The starting design was a nanobody that sat mainly against the strands of its target, the guanine nucleotide exchange domain-containing protein of translation elongation factor EF1B (beta/delta subunit).

Target: MFGSDDEDDDEAARVREERLAEYRKKKEAKPKVVAKSVVTLDVKPWDDETDMAALEKEVRGIEKDGLVWGASKLVTVGFGIKKLQINLVVEDDKISLDELQEQIQEFEDYVQSTDVAAMQKL

Starting nanobody: EVQLLESGGGEVQPGGSLRLSCAASGFTLPIDFSSWYRQAPGKQREWVSVISSGGGTQYAESVKGRFTISRDNAKNTLYLQMSSLRAEDTAVYYCTSVGVSSGDDGEAQFYWGQGTLVTVKP

Here is the predicted structure of the unmutated complex.
């Protein structure tokens, strides 16, 4: 045992109280923030005969609070097949990407699969 | 080099209006999303609004019905029309943009402005 127990106990208690106060201040200084993400989504068709304009129309037809569709393009993946690459902004607390992908995949006449190609927090 | 320059900040009385602008220069790539953020003294930066290249918009709940985001694609200029201003709207306002590199398909690059100060006198 080193030093006076009273002096060490007082110092440790003071440091602990200061650390707790700093923790509470950080919690209070961190207001509720609406987190947003920019996502690039790949939507792959079944074949080269899939109507990609109709596919994009169905995808963009999904409207949700917290979802904003951005620009899109068709990207060649081989053998005459093109995928839809489309950007979106989502509110992280309101939009589940897994659920959105499942909803897009329900367009069974057009959509074979979806993947998240890129994602960045705002 | 890409630059975003905010302007239009100043002092205003409660209930007043201001229009912020964000002029883009140096862009060689299409801007897909543009946003406004704000940071009040001693607080974290918070998202205010977003607009896509196709015109889709979203707003933070605290500004819905009072703020309108818009863009002029011909001028590469983003706007925020603020009305019914309150003391709690006092902050430095920043614009942001997400551009897509021509050699970097599917990735987003974020650009930030330097900010413009809005002061709503109590």
């Amino acid at each position: 045992m080193f030093g006076s127990d009273d002096e060490d106990d007082d110092e440790a208690a003071r440091v602990r109280e200061e650390r707790l106060a700093e923790y509470r201040k950080k919690k209070e200084a961190k207001p509720k923030v609406v987190a947003k993400s920019v996502v690039t989504l790949d939507v792959k068709p079944w074949d080269d005969e899939t109507d990609m304009a109709a596919l994009e129309k169905e995808v963009r037809g999904i409207e949700k609070d917290g979802l904003v569709w951005g620009a899109s393009k068709l990207v060649t993946v081989g053998f005459g097949i093109k995928k839809l690459q489309i950007n979106l902004v989502v509110e992280d607390d309101k939009i589940s990407l897994d659920e959105l992908q499942e909803q897009i995949q329900e367009f069974e006449d057009y959509v074979q699969s979806t993947d998240v190609a890129a994602m960045q927090k705002l | 080099e890409v630059q975003l320059l905010e302007s239009g900040g100043g002092e205003v009385q409660p209930g007043g209006s201001l229009r912020l602008s964000c002029a883009a220069s140096g862009f060689t790539l299409p801007i897909d999303f543009s946003s406004w953020y704000r940071q009040a003294p001693g607080k974290q930066r918070e998202w205010v609004s977003v607009i896509s290249s196709g015109g889709g918009t979203q707003y933070a709940e605290s500004v819905k019905g009072r703020f309108t985001i818009s863009r002029d694609n011909a001028k590469n200029t983003l706007y925020l029309q603020m009305s019914s201003l309150r003391a709690e709207d006092t902050a430095v306002y920043y614009c942001t943009s997400v551009g897509v590199s021509s050699g970097d398909d599917g990735e987003a690059q974020f650009y930030w402005g330097q900010g413009t100060l809005v002061t709503v006198k109590p």

Numbering is sequential along each chain and follows no antibody scheme. In CDR1, F33 lay among the target's V38, W69, G70, N87, L88 and V89, while D32 hydrogen-bonded to target N87 and the A71 backbone. In CDR2, S52 bonded to the target's W69 backbone and Q58 to its K36. Framework W47 rested on target V34 and K36, and Y37 and CDR3's F110 met target L122. All structures and outcomes here are computed predictions, untested by experiment.

## Mutant 1: D32H

D32H was predicted to bind worse than the start. The aspartate had bonded to target A71 and N87, and a bulkier, largely neutral ring may not reproduce that arrangement. The mutant could not be placed reliably, so this explanation is tentative.

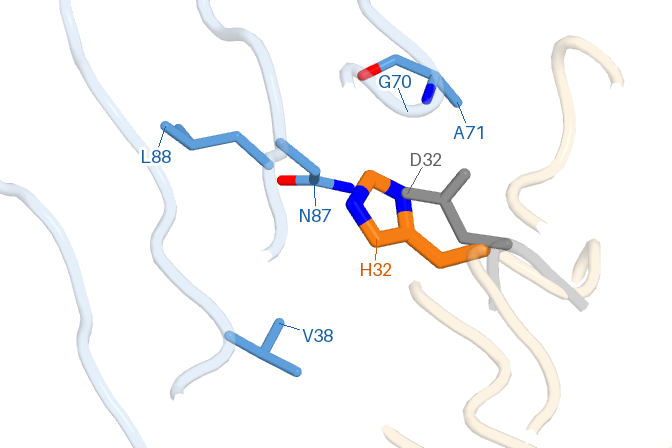
D32H is overlaid on the earlier pose near target A71 and N87, with the old side chain gray, the new one orange and target residues blue. These views use one predicted model apiece and draw its polar contacts as dashes; a bond that most other predictions lack is treated as absent in the text.

## Mutant 2: S102Y

S102Y increased predicted affinity and became the running best. The CDR3 serine had made no consistent contact, whereas tyrosine lay against target S72, K73 and Q85 and hydrogen-bonded to N87. Its longer reach probably helped, although the binder's pose also shifted.

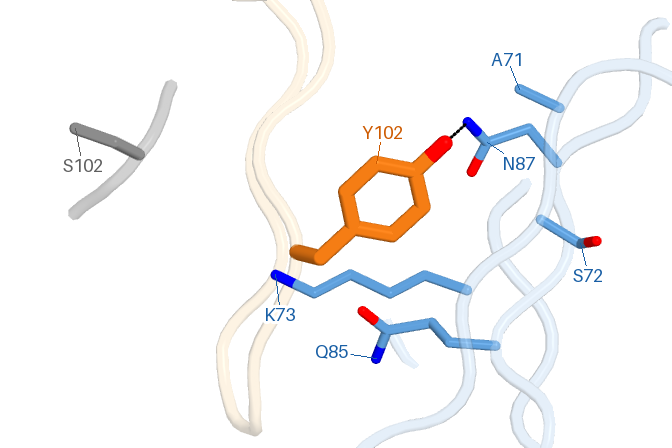
S102Y is shown near target S72, K73, Q85 and N87, with the old binder overlaid on the new pose.

## Mutant 3: G106V

The calculation strongly favored G106V, which was carried forward. In CDR3, glycine had only grazed target A117 and A118, while valine settled against T40 and A118. A compact hydrophobic side chain plausibly filled empty space beside these small residues.

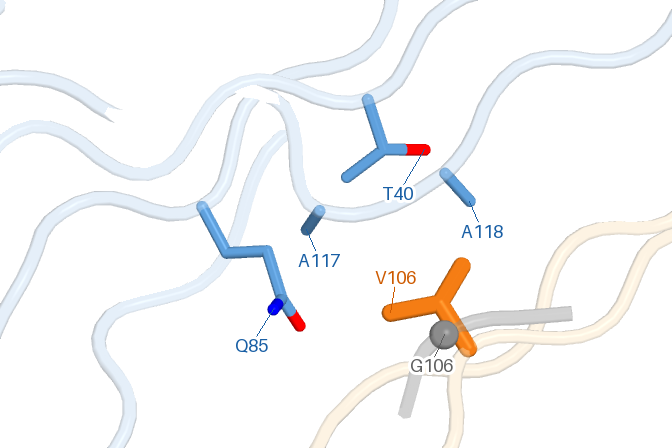
G106V is shown with target T40, Q85, A117 and A118.

## Mutant 4: V100T/F110W

V100T/F110W was predicted to bind much worse than the running best. At binder position 100, packing against target N87 gave way to a hydrogen bond. At 110, tryptophan kept the contact with target L122 and spread onto Q120 and K121. Added polarity or added bulk could have been costly, but neither CDR3 edit was tested alone.

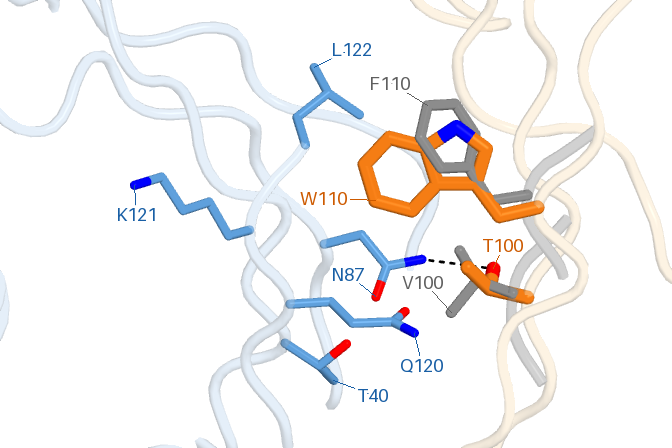
V100T/F110W is shown with target N87, Q120, K121 and L122.

## Mutant 5: V106Q

Predicted affinity fell sharply with V106Q. Glutamine hydrogen-bonded to target T40 and reached Q85, but gave up valine's contact with A118. The new bond apparently did not pay for placing a flexible, polar side chain where a short hydrophobic one had fitted.

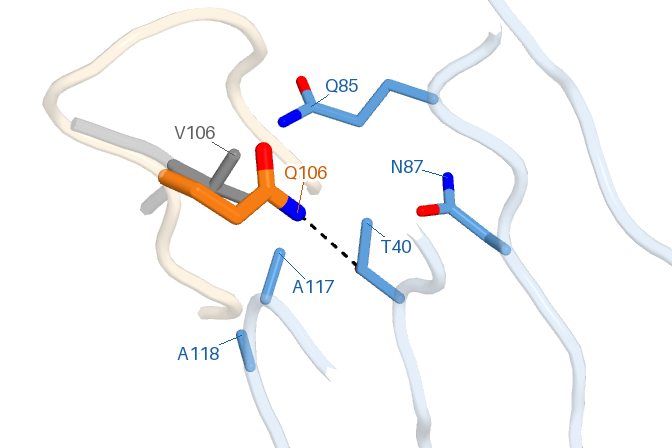
V106Q is shown with target T40, Q85 and A118.

## Mutant 6: Y102D

Y102D was strongly disfavored. Aspartate still touched target K73 but lost tyrosine's contacts with S72, Q85 and N87, and the binder's Q58 changed hydrogen-bond partners. Any attraction to the lysine seemed too little to replace the ring and its hydroxyl.

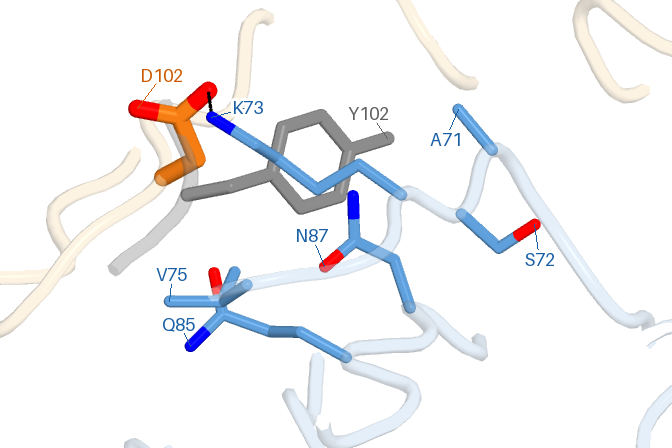
Y102D is shown with target S72, K73, Q85 and N87.

## Mutant 7: F33Y

F33Y was expected to hurt binding badly. Tyrosine made hydrogen bonds to the target backbone around V68, G70 and N87 to V89, but lost phenylalanine's packing against V38 and W69. This largely hydrophobic site probably could not take a hydroxyl without displacing the ring.

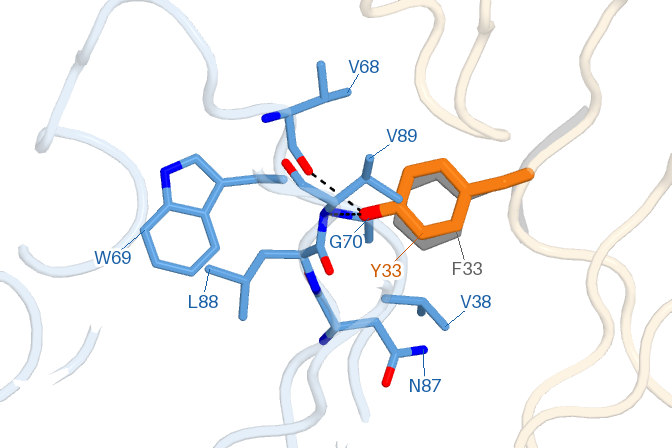
F33Y is shown among target V38, V68, W69, G70 and V89.

## Mutant 8: G54R

G54R was predicted to bind better and joined the running best. The CDR2 glycine had lacked a stable partner, and arginine formed a salt bridge with target E56. It also came close to the positive charge of target R60, which may have limited the gain.

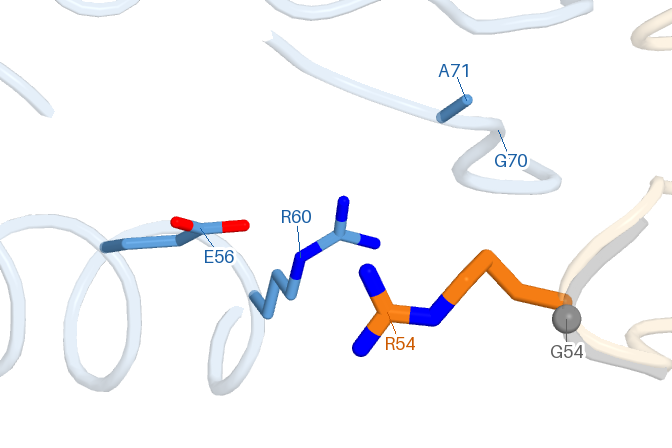
G54R is shown with target E56 and R60.

## Mutant 9: Y102D with R54 present

Y102D, now on the R54 background, decreased predicted affinity. Tyrosine's packing and its bond to target N87 were replaced by a backbone hydrogen bond to K73, and the binder's G103 lost its bond to target Q85. Aspartate again seemed too short to cover this surface.

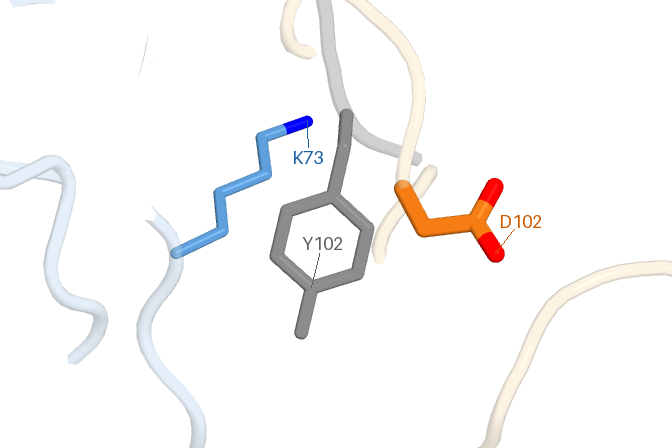
Y102D is shown beside target K73, with the old binder overlaid on the new pose.

## Mutant 10: R54I/F110E

The calculation favored R54I/F110E, and both edits were kept. Isoleucine traded the salt bridge with target E56 for packing against W69 and G70, removing the charge near R60. Glutamate touched target L122 as phenylalanine had, and the binder's V106 gained contact with target Q85. The new packing at 54 is a plausible cause, but the two edits' contributions could not be separated.

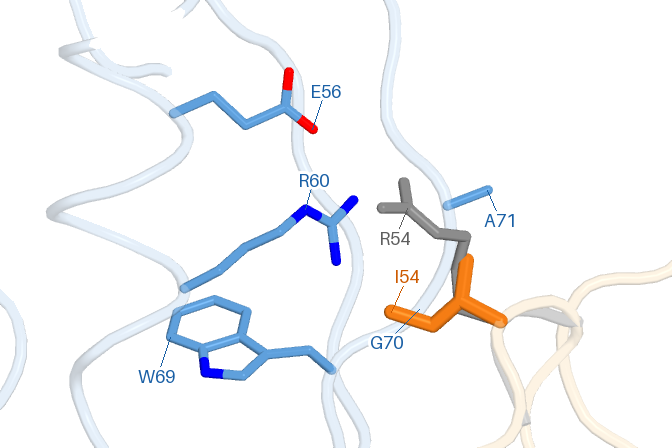
R54I is shown with target E56, R60, W69 and G70.

## Mutant 11: T57S

T57S left predicted affinity essentially unchanged and was not kept. Both side chains only brushed target V68, so the methyl group on this CDR2 threonine probably contributed little.

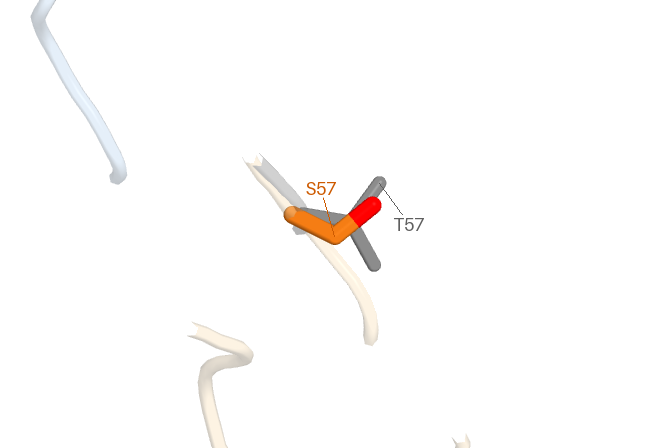
T57S is shown with no target residue near enough to draw.

## Mutant 12: V100I

V100I was predicted to bind about as well as the running best, which kept its valine. Either residue leaned on target N87, and the extra carbon found no new partner.

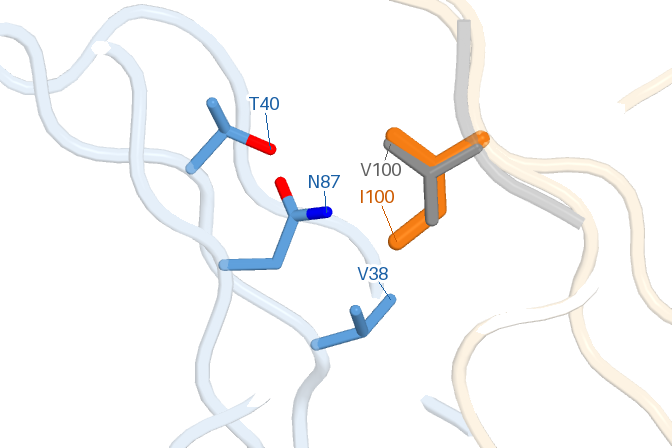
V100I is shown with target V38, T40 and N87.

## Mutant 13: G103P

G103P caused a large decrease in predicted affinity. The glycine backbone had hydrogen-bonded to target Q85, whereas proline touched V75, and the binder's Y102 and V106 both lost contact with Q85. Proline lacks an amide hydrogen and restricts the backbone, either of which could have unsettled this stretch of CDR3.

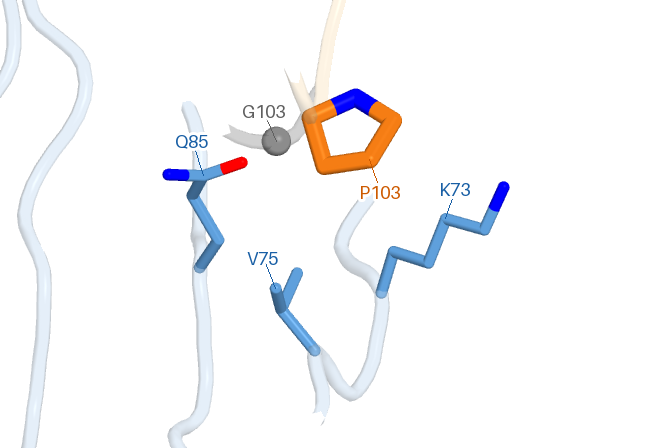
G103P is shown with target K73, V75 and Q85.

## Mutant 14: D32E

D32E was expected to hurt binding. Glutamate preserved the hydrogen bonds to target A71 and N87, but its packing moved from G70 to N87. The binder's I54 gained target A71, while F33 lost target W69 and V106 lost target Q85. With charge unchanged, the extra length probably disturbed the surrounding fit.

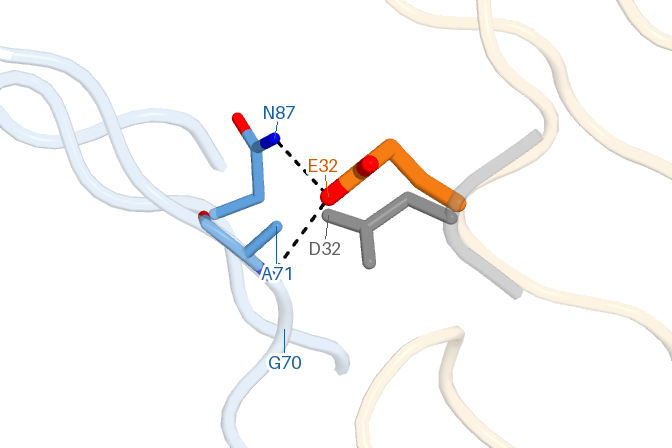
D32E is shown with target G70, A71 and N87.

## Mutant 15: D32E/Y102S

D32E/Y102S was disfavored relative to the running best. Glutamate behaved as it had alone, while serine only skimmed target K73 and Q85 and lacked tyrosine's bond to N87. The binder's F33 and I54 both lost target W69. Earlier single edits suggested that each change could have contributed.

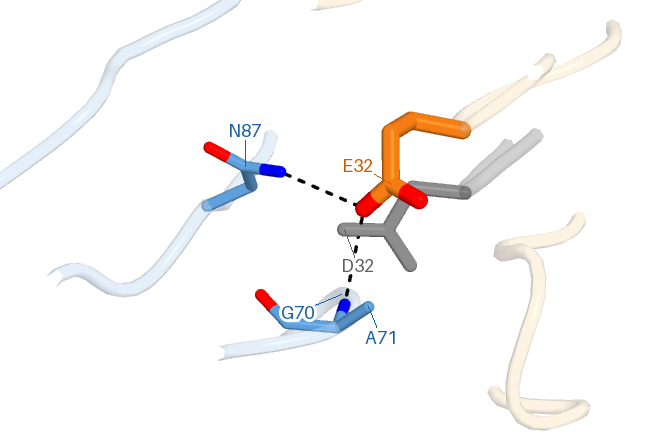
The D32E edit of this pair is shown with target G70, A71 and N87.

## Mutant 16: V106W

V106W was predicted to bind far worse. Tryptophan kept contact with target T40 and A118 and added a hydrogen bond to T40, but lost Q85. The indole was probably too bulky for a space that suited valine.

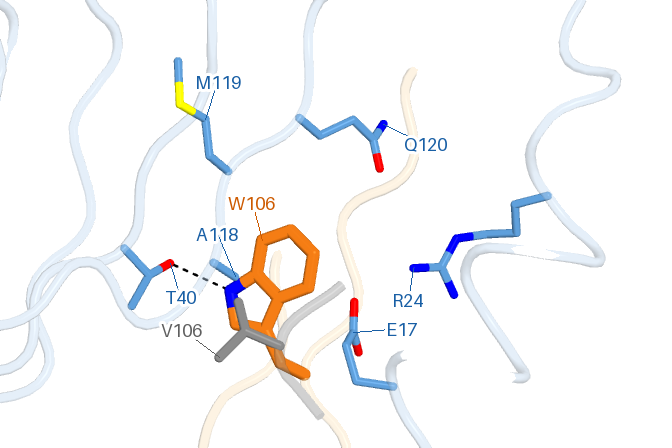
V106W is shown near target T40, A118 and Q120, with the old binder overlaid on the new pose.

## The overall best and what the target wants

The highest-ranked design was mutant 10, carrying G54I/S102Y/G106V/F110E relative to the start. It was predicted to bind far better than the start, and its interface was modelled with confidence.

Final nanobody: EVQLLESGGGEVQPGGSLRLSCAASGFTLPIDFSSWYRQAPGKQREWVSVISSIGGTQYAESVKGRFTISRDNAKNTLYLQMSSLRAEDTAVYYCTSVGVSYGDDVEAQEYWGQGTLVTVKP

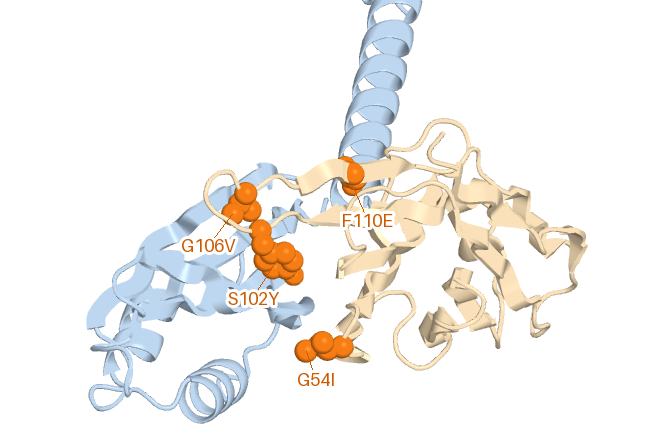
The final complex is shown with the target pale blue, the binder pale orange and side chains that differ from the start as orange spheres.

In CDR1, the predictions favored phenylalanine at 33 for the hydrophobic site around target V38, W69 and V89, and a short aspartate at 32 bonding to target A71 and N87. In CDR3, they favored tyrosine at 102 across target S72, K73, Q85 and N87, glycine at 103 with its backbone bond to target Q85, and a compact hydrophobic valine at 106 against target T40 and A118. Binder position 54 appeared to benefit from a side chain that reached the target, with isoleucine ranking highest when paired with E110. Conservative edits at 57 and 100 (serine and isoleucine, respectively) made little difference.

The predictions argued against a hydroxyl on the binder's ring at 33, larger residues at 32, short ones at 102, proline at 103, and long polar or bulky ones at 106. Several strongly disfavored mutants gained hydrogen bonds, so on this surface a new bond seemed a poor trade for well-fitted packing.